Side-chain replacements in a minibinder against HypC/HupF

The target was the hydrogenase assembly chaperone HypC/HupF from Bilophila.

Target sequence: MCLAIPAKVIEKSDDGMLKATVGNGPTCLTVSGILLPEEVEIGDYIIIHAGFAMHKMEKTEAEESLRLFRELAQATGQEATF

Starting binder sequence: SRREMRIFRHGVLPFAIRVAKEHGDTRAAAEYASILSKAKNGELSNREVNEHLIKIMKEGQNDPNPDHREMFRLLEERFKQLQ

Predicted starting complex, target first:
């Protein structure tokens, strides 16, 4: 199962690109917002697929999803050691 | 709007380039990169760019990867809304 990764919008560009971060990591993703049905603001969470923001996610839902993603990464690392 | 169409062009072409590279189609990847460069430099009219985008999106809906097909379908649907 492929998990959709929520990202937090930190910048909006005139060309419709969004800059967003995942968790507290240093990685920033630049994605197109053209498929979003609604405007997003800095601080909003979005679901990214194929270089596009697909939809907005509520903050508490996004934070829970990131927690589950981190737990999955830990479990995968444990599995990789056996 | 004019801003929305600019955003659309700069979102679709990078995606199409990634798909072409994923298939090992280096000729298509180079062609799409050239179109993107010319669009950024003002060397193509809006009509010319839109003709390229329509062709790319329609061909992408025949891509062997169903996820790619759905993405190109969504992009074409959005393109029609922005006309």
């Amino acid at each position: 199962m492929c998990l959709a990764i929520p990202a937090k919008v930190i910048e909006k560009s005139d060309d419709g690109m969004l800059k967003a971060t995942v968790g507290n990591g240093p990685t920033c993703l630049t994605v197109s917002g053209i498929l979003l049905p609604e405007e997003v603001e800095i601080g909003d969470y979005i679901i990214i697929h194929a270089g596009f923001a697909m939809h907005k996610m509520e903050k508490t839902e996004a934070e829970e999803s990131l927690r589950l993603f981190r737990e999955l990464a830990q479990a995968t690392g444990q599995e990789a050691t056996f | 709007s004019r801003r929305e169409m600019r955003i659309f062009r700069h979102g679709v072409l990078p995606f199409a380039i990634r798909v072409a590279k994923e298939h090992g189609d280096t000729r298509a990847a180079a062609e799409y990169a050239s179109i993107l460069s010319k669009a950024k430099n003002g060397e193509l009219s809006n009509r010319e760019v839109n003709e390229h985008l329509i062709k790319i999106m329609k061909e992408g809906q025949n891509d062997p990867n169903p996820d790619h097909r759905e993405m190109f379908r969504l992009l074409e649907e959005r393109f029609k809304q922005l006309q």

All structures and binding effects described here are computed predictions, not experimental observations.

The first round combined F15Y with R78A and gave a large predicted loss against the starting design, the initial reference. Binder Phe15, in helix 1, had rested on target Ala50 and Phe52, while Arg78, in helix 4, had touched target Leu35 and hydrogen-bonded to the backbone of Ile34. Alanine cannot make that side-chain bond, but the variant had no reliable modelled placement, and the two effects could not be separated.

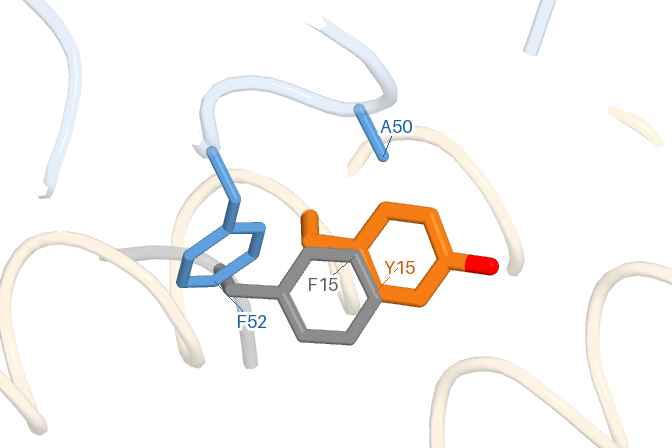
F15Y beside target Ala50 and Phe52, with the old side chain gray, the new one orange and target residues blue. In every panel, a dashed line is a polar contact in that particular model; the text counts only contacts that most of the models share.

R3N with F15V also brought a large predicted loss, again without a dependable binding position. Binder Arg3 had reached the backbone of target Asp14. Asparagine is much shorter, and valine offers less surface than an aromatic ring, so both helix 1 contacts may have suffered.

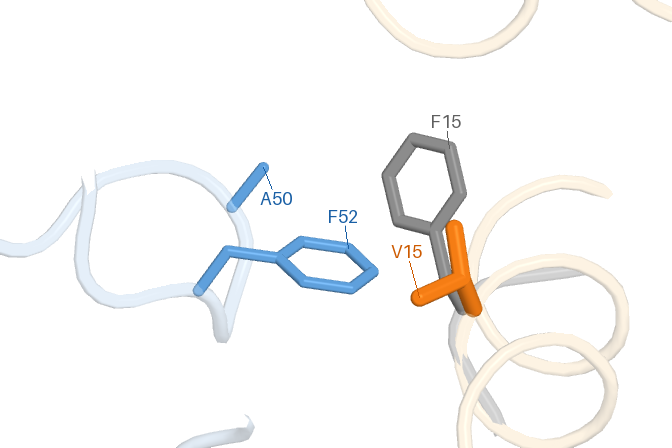
F15V laid onto the earlier design's pose, near target Ala50 and Phe52.

Pairing R3Q with M71F produced a predicted loss. Binder Gln3 made no lasting target contact. In helix 4, Phe71 kept methionine's contacts with target His49, Ala50, Phe52 and Met54 and added Leu35, which binder Leu74 now touched too. However, binder Asp67 lost its hydrogen bond to target His49, and Phe15 left target Ala50. The rigid ring may have gained contact at its neighbours' expense.

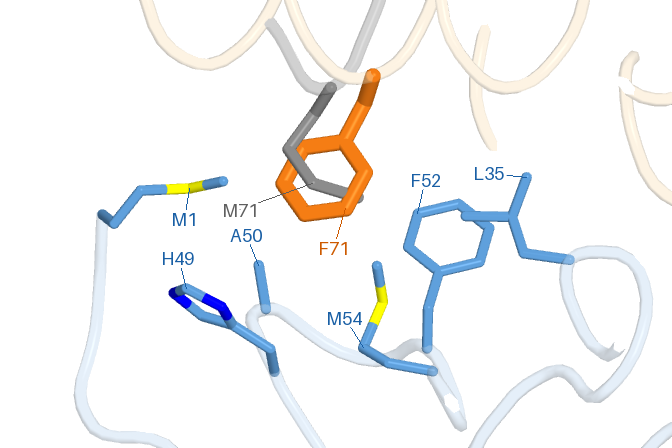
M71F among target Met1, Leu35, His49, Ala50, Phe52 and Met54.

The next round, I7L, M71F and L82E, ended in a large predicted loss. Binder Ile7 had lain against target Asp15, Gly16 and Ile34, and binder Leu82 also against Ile34. Glutamate would put a charge beside that nonpolar residue, though with no credible complex to inspect, the cause remained open.

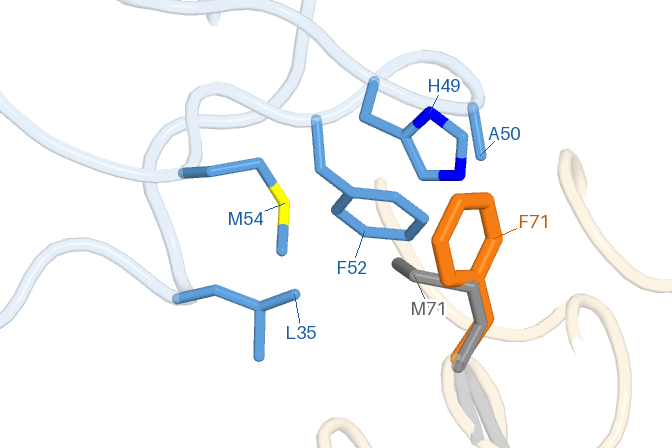
M71F laid onto the earlier design's pose, with target Leu35, His49, Ala50, Phe52 and Met54.

I7F and P14R together yielded a predicted gain and became the reference. Binder Phe7 lay along target Asp14, Asp15 and Gly16, giving up Ile34. Where proline had made no stable contact, binder Arg14 formed a salt bridge with target Asp15, a natural pairing for an acidic loop. In helix 4, Leu74 met target Leu35, Leu75 met Ile34, and Arg78 bonded to the backbone of Leu36. These additions apparently outweighed the lost hydrogen bonds of binder Arg3 and Asp67 and the contact of Phe15 with target Ala50.

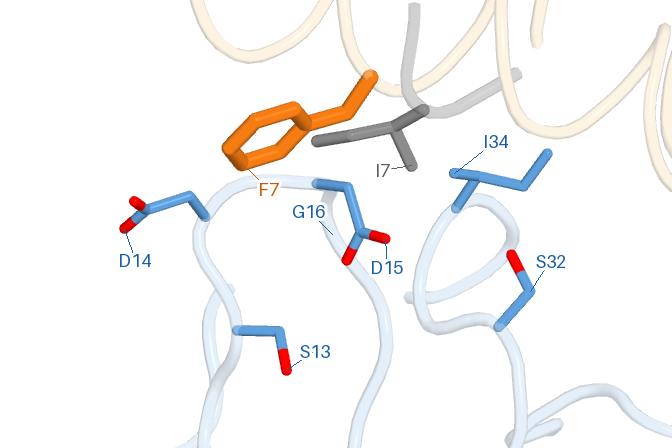
I7F with target Ser13, Asp14, Asp15, Gly16, Ser32 and Ile34.

Adding E4R and H10R left predicted binding essentially unchanged, and neither was kept. Both helix 1 positions had lacked steady target contacts. Binder Arg4 now hydrogen-bonded to the backbone of target Leu36 and Pro37, while Arg10 remained unengaged. Such bonds must compete with water, which may explain the lack of benefit.

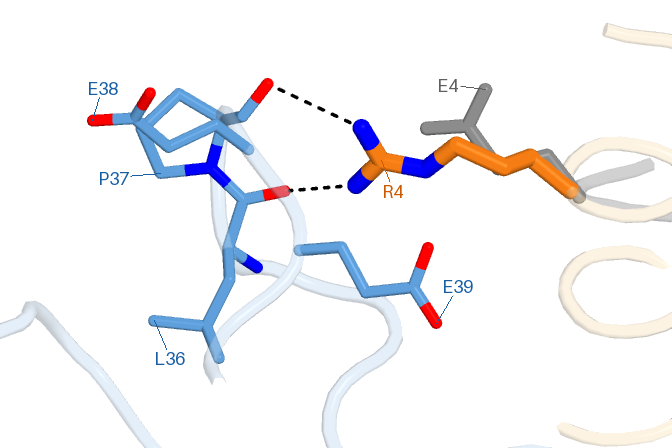
E4R near target Leu36, Pro37, Glu38 and Glu39.

A predicted gain followed from F15Y, K21R and M71I, and all three entered the reference. Binder Tyr15 still rested on target Phe52, position 21 still had no regular partner, and Ile71 covered target Ala50, Phe52 and Met54 as methionine had. Binder Leu75 lost touch with target Phe52. These contacts did not explain the gain, although isoleucine might fill the nonpolar site with less flexibility to surrender. Tyrosine was evidently acceptable here, casting suspicion back on R78A in the first round.

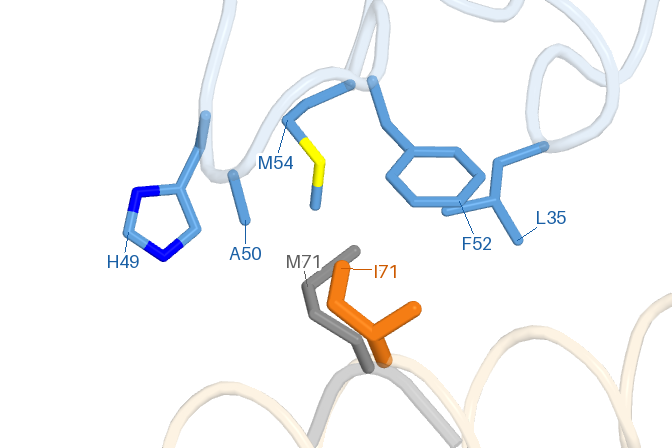
M71I among target Leu35, His49, Ala50, Phe52 and Met54.

With L74W and R78F came a large predicted loss, and the model could not place the binder with confidence. Binder Leu74 had touched target Leu35, and Arg78 had lain against Pro37 while bonding to the Leu36 backbone. Phenylalanine has no side-chain donor for that bond, and two bulky rings may have crowded this face of helix 4.

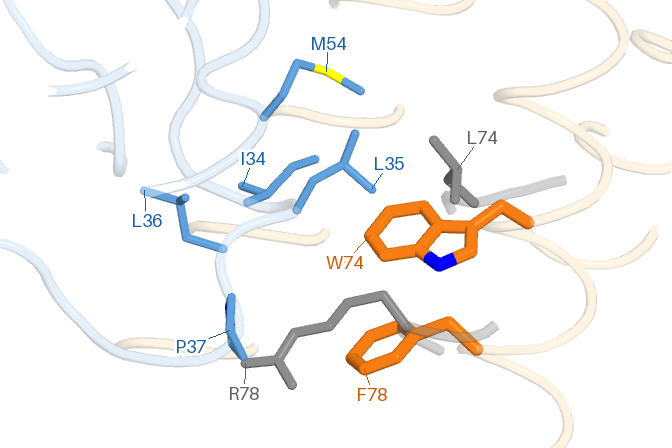
R78F and L74W laid onto the earlier design's pose, with target Ile34, Leu35, Leu36, Pro37 and Met54.

F7H with I71V registered a predicted loss. Binder His7 stayed against target Asp15 and Gly16 and hydrogen-bonded to the backbone of Asp14. Val71, one carbon smaller than isoleucine, retained target Phe52 but no longer reached Ala50 or Met54. Underfilling this nonpolar site was a plausible cost that the new bond did not repay.

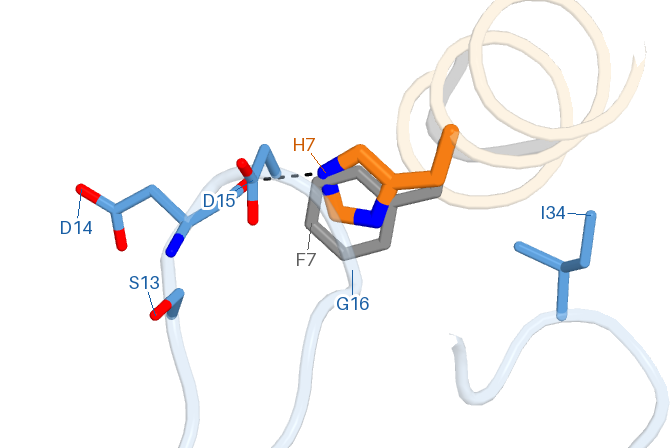
F7H beside target Ser13, Asp14, Asp15, Gly16 and Ile34.

The round containing E4V and F8Y likewise returned a predicted loss. Binder position 4 had no persistent contact before or after, and Tyr8 sat on target Ile34 as phenylalanine had. The contacts offered no explanation, though a hydroxyl could be awkward beside a hydrocarbon side chain.

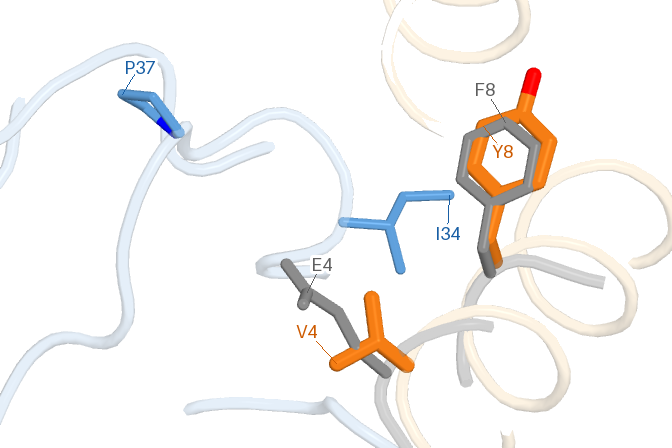
F8Y and E4V with target Ile34 and Pro37.

I71T, L74V and L75A led to a large predicted loss, with no trustworthy arrangement of the complex. These helix 4 positions had together covered target Ile34, Leu35, Ala50, Phe52 and Met54. Every replacement shrank a side chain and threonine added polarity, probably eroding the binder's hydrophobic face.

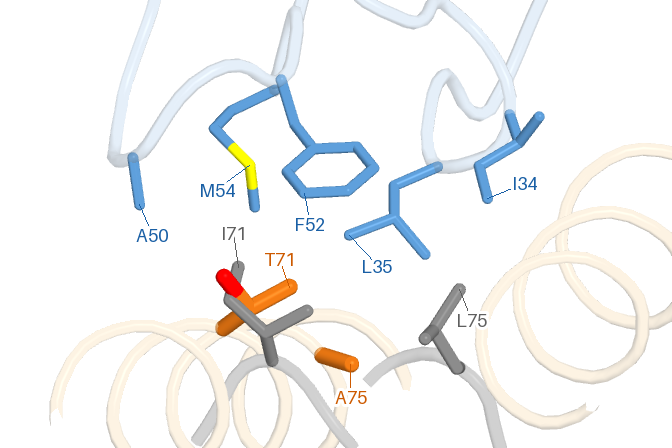
I71T and L75A with target Ile34, Leu35, Ala50, Phe52 and Met54.

For F7Y and L75Y, the result was a large predicted loss and an uncertain binding position. Binder Phe7 had lined the target loop from Asp14 to Gly16, and Leu75 had fitted against target Ile34 and Leu35. Either tyrosine might have introduced excess bulk or buried a hydroxyl without a partner.

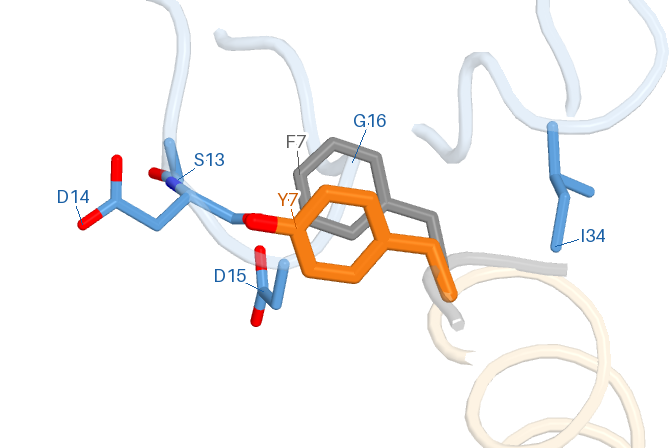
F7Y near target Ser13, Asp14, Asp15, Gly16 and Ile34.

Combining F7V, G11S and R18Y gave a predicted loss. The binder shifted, bringing Val7 against target Asp15 and Met17. Ser11, replacing a glycine that had grazed target Ile34, bonded to target Ser32 and touched Phe52. Tyr18 rested on target Ala50 but lacked arginine's bond to its backbone. Binder Arg3 switched its salt bridge from target Glu39 to Asp14 and touched Asp15, and Tyr15 reached target Ala50. Meanwhile, binder Arg14 lost its bond to the target Asp15 backbone and Ile71 left target Ala50. The new contacts seemed a poor exchange for the old.

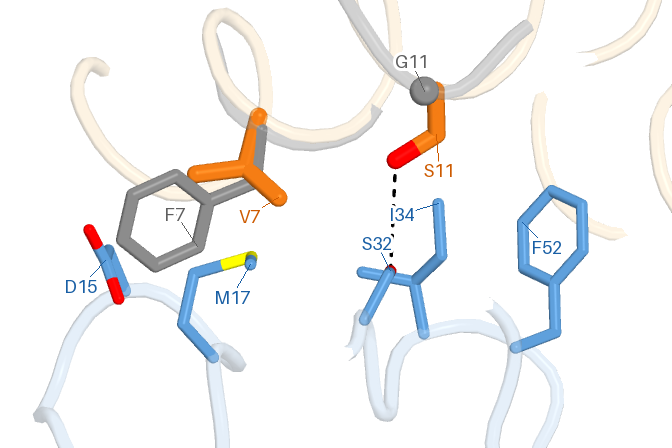
F7V and G11S, with the old binder laid onto the new pose, near target Asp15, Met17, Ser32, Ile34 and Phe52.

F8W and R14I incurred a large predicted loss. Despite its size, binder Trp8 only brushed target Ile34, which phenylalanine had covered. Ile14 made no sustained contact and could not reproduce arginine's bond to the target Asp15 backbone. Binder Arg78 also moved its bond from target Leu36 to Ile34. Both replacements thus weakened a modelled contact, and either could have been costly.

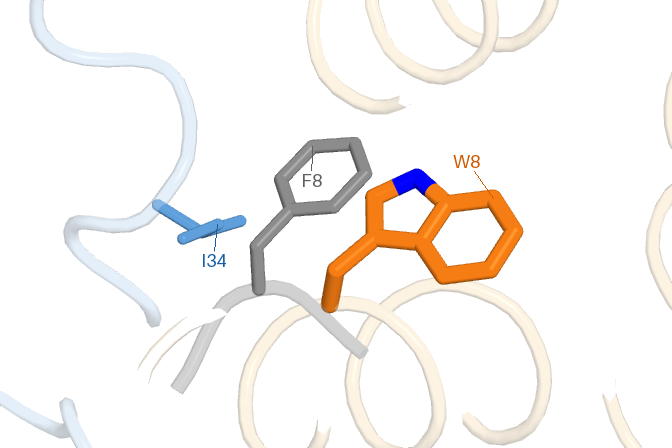
F8W beside target Ile34.

A large predicted loss accompanied E4W, R14K and L74V, for which no convincing complex emerged. Binder position 4 had been free of steady contacts. Lys14 preserved the charge but not the branched guanidinium group that had bonded to the target Asp15 backbone, and Val74 had less reach toward target Leu35. Any of the three might have contributed.

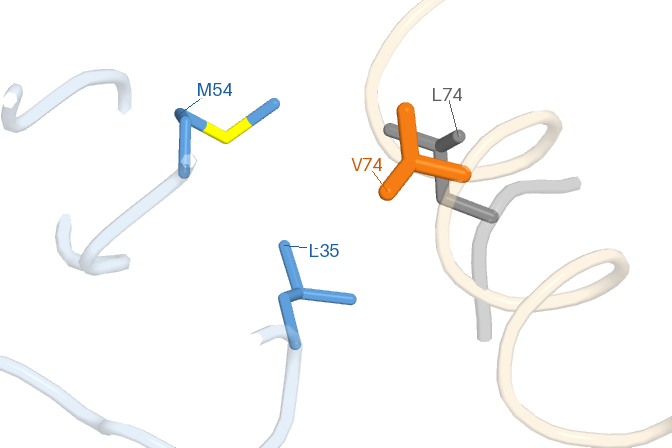
L74V near target Leu35 and Met54.

F7I with N50D produced a predicted gain, and the pair was carried into the reference. Restored to its starting identity, binder Ile7 only lightly touched target Asp14, Asp15, Gly16 and Ile34, whereas the ring had pressed against the first three. Binder position 50, in helix 3, had no steady target contact in either form. The contacts left the gain unexplained, but it suggested that the earlier benefit of I7F and P14R owed more to arginine.

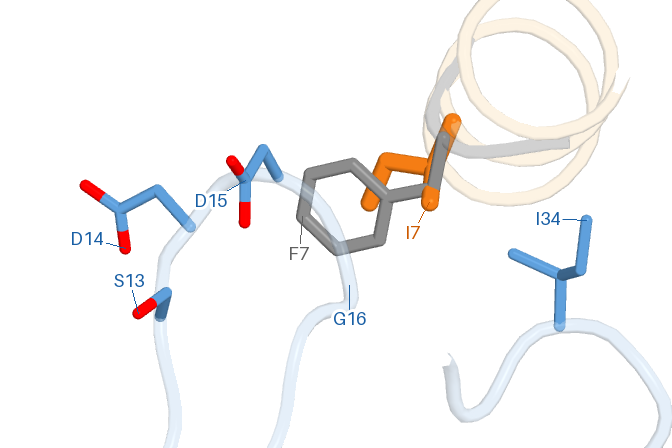
F7I with target Ser13, Asp14, Asp15, Gly16 and Ile34.

R3F, R14H and I71F resulted in a large predicted loss without a well-defined complex. Binder Arg3 had only skimmed target Asp14 and Glu39, but Arg14 had bonded to the target Asp15 backbone and Ile71 had covered target Ala50, Phe52 and Met54. Histidine is shorter than arginine and usually neutral, and the ring at 71 may again have been too bulky.

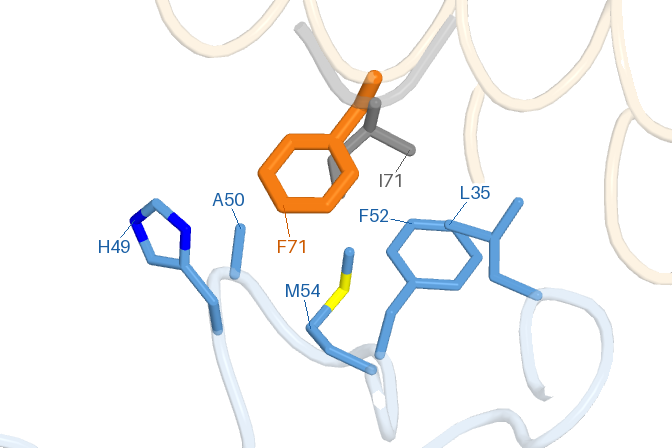
I71F among target Leu35, His49, Ala50, Phe52 and Met54.

The helix 4 replacements D67S, L74I and R78K gave a predicted loss. Binder Asp67 had regained its bond to target His49, whereas Ser67 merely grazed His49 and Ala50. Ile74 still touched target Leu35, and Lys78 kept the Leu36 backbone bond while trading Pro37 for Leu35. Binder Ile71 slipped away from target Met54. The missing histidine bond and looser packing were both plausible causes.

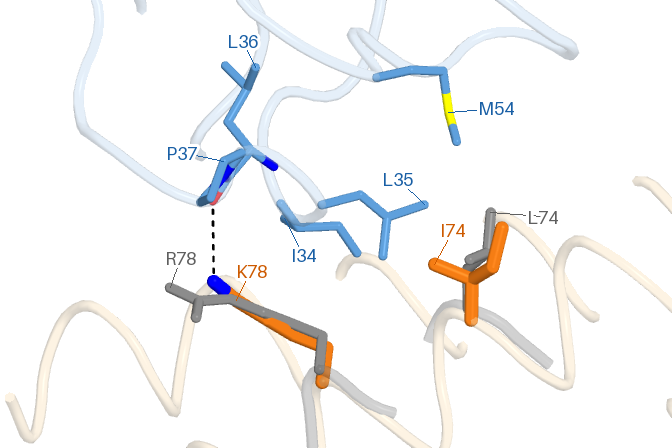
R78K and L74I with target Ile34, Leu35, Leu36, Pro37 and Met54.

A30K and D63H made no appreciable predicted difference and were not retained. Binder position 30, in helix 2, and position 63, in a loop, had no steady target contact before or after, consistent with their indifference to the change.

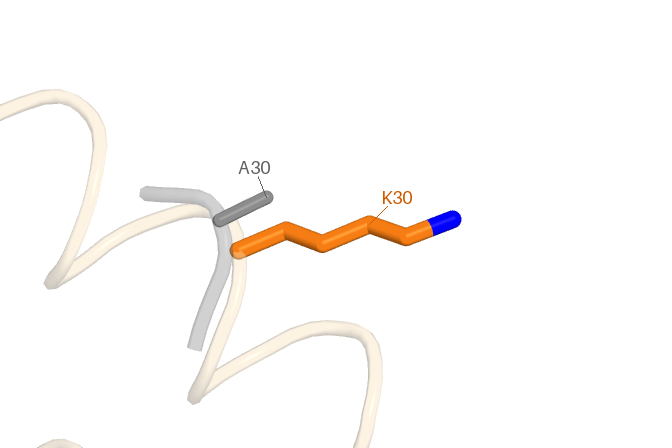
A30K, with no target residue close enough to be drawn.

The best design overall was the reference established by F7I and N50D. It differed from the start by P14R, F15Y, K21R, N50D and M71I, and showed a large predicted gain over it, with a confidently modelled interface.

Final binder sequence: SRREMRIFRHGVLRYAIRVAREHGDTRAAAEYASILSKAKNGELSNREVDEHLIKIMKEGQNDPNPDHREIFRLLEERFKQLQ

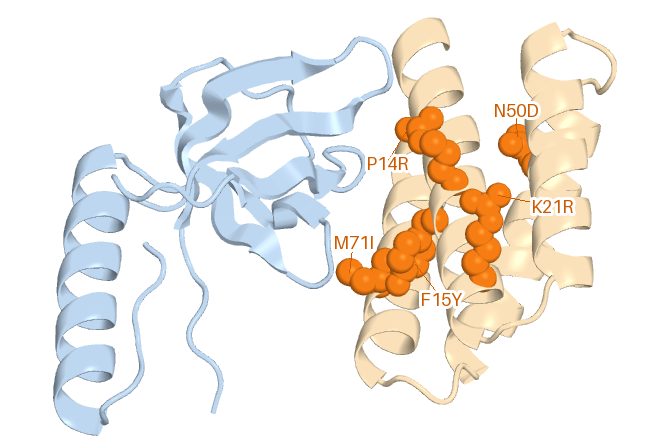
The whole final complex, with the target pale blue, the binder pale orange and side chains that differ from the start as orange spheres.

The predictions favored a closely fitted nonpolar face on binder helices 1 and 4. Ile71 covered target Ala50, Phe52 and Met54, Leu74 and Leu75 met target Leu35, and Leu75 and Phe8 shared target Ile34. An aromatic residue at binder position 15, finally tyrosine, rested on target Phe52. Around this face, the preferred polar groups were binder Arg14, Arg18 and Arg78, bonded to the backbone of target Asp15, Ala50 and Leu36 respectively, and binder Asp67, bonded to target His49. Isoleucine sufficed at position 7.

Because replacements always came in groups, the cautions apply to patterns more than to single residues. The predictions disfavored designs that gave up those arginines or Asp67, placed phenylalanine, valine or threonine at 71, altered the leucines at 74 and 75, or enlarged Phe8. They leaned toward medium-sized aliphatic side chains in the helix 4 core and long hydrogen-bond donors around it, and did not reliably reward extra contacts.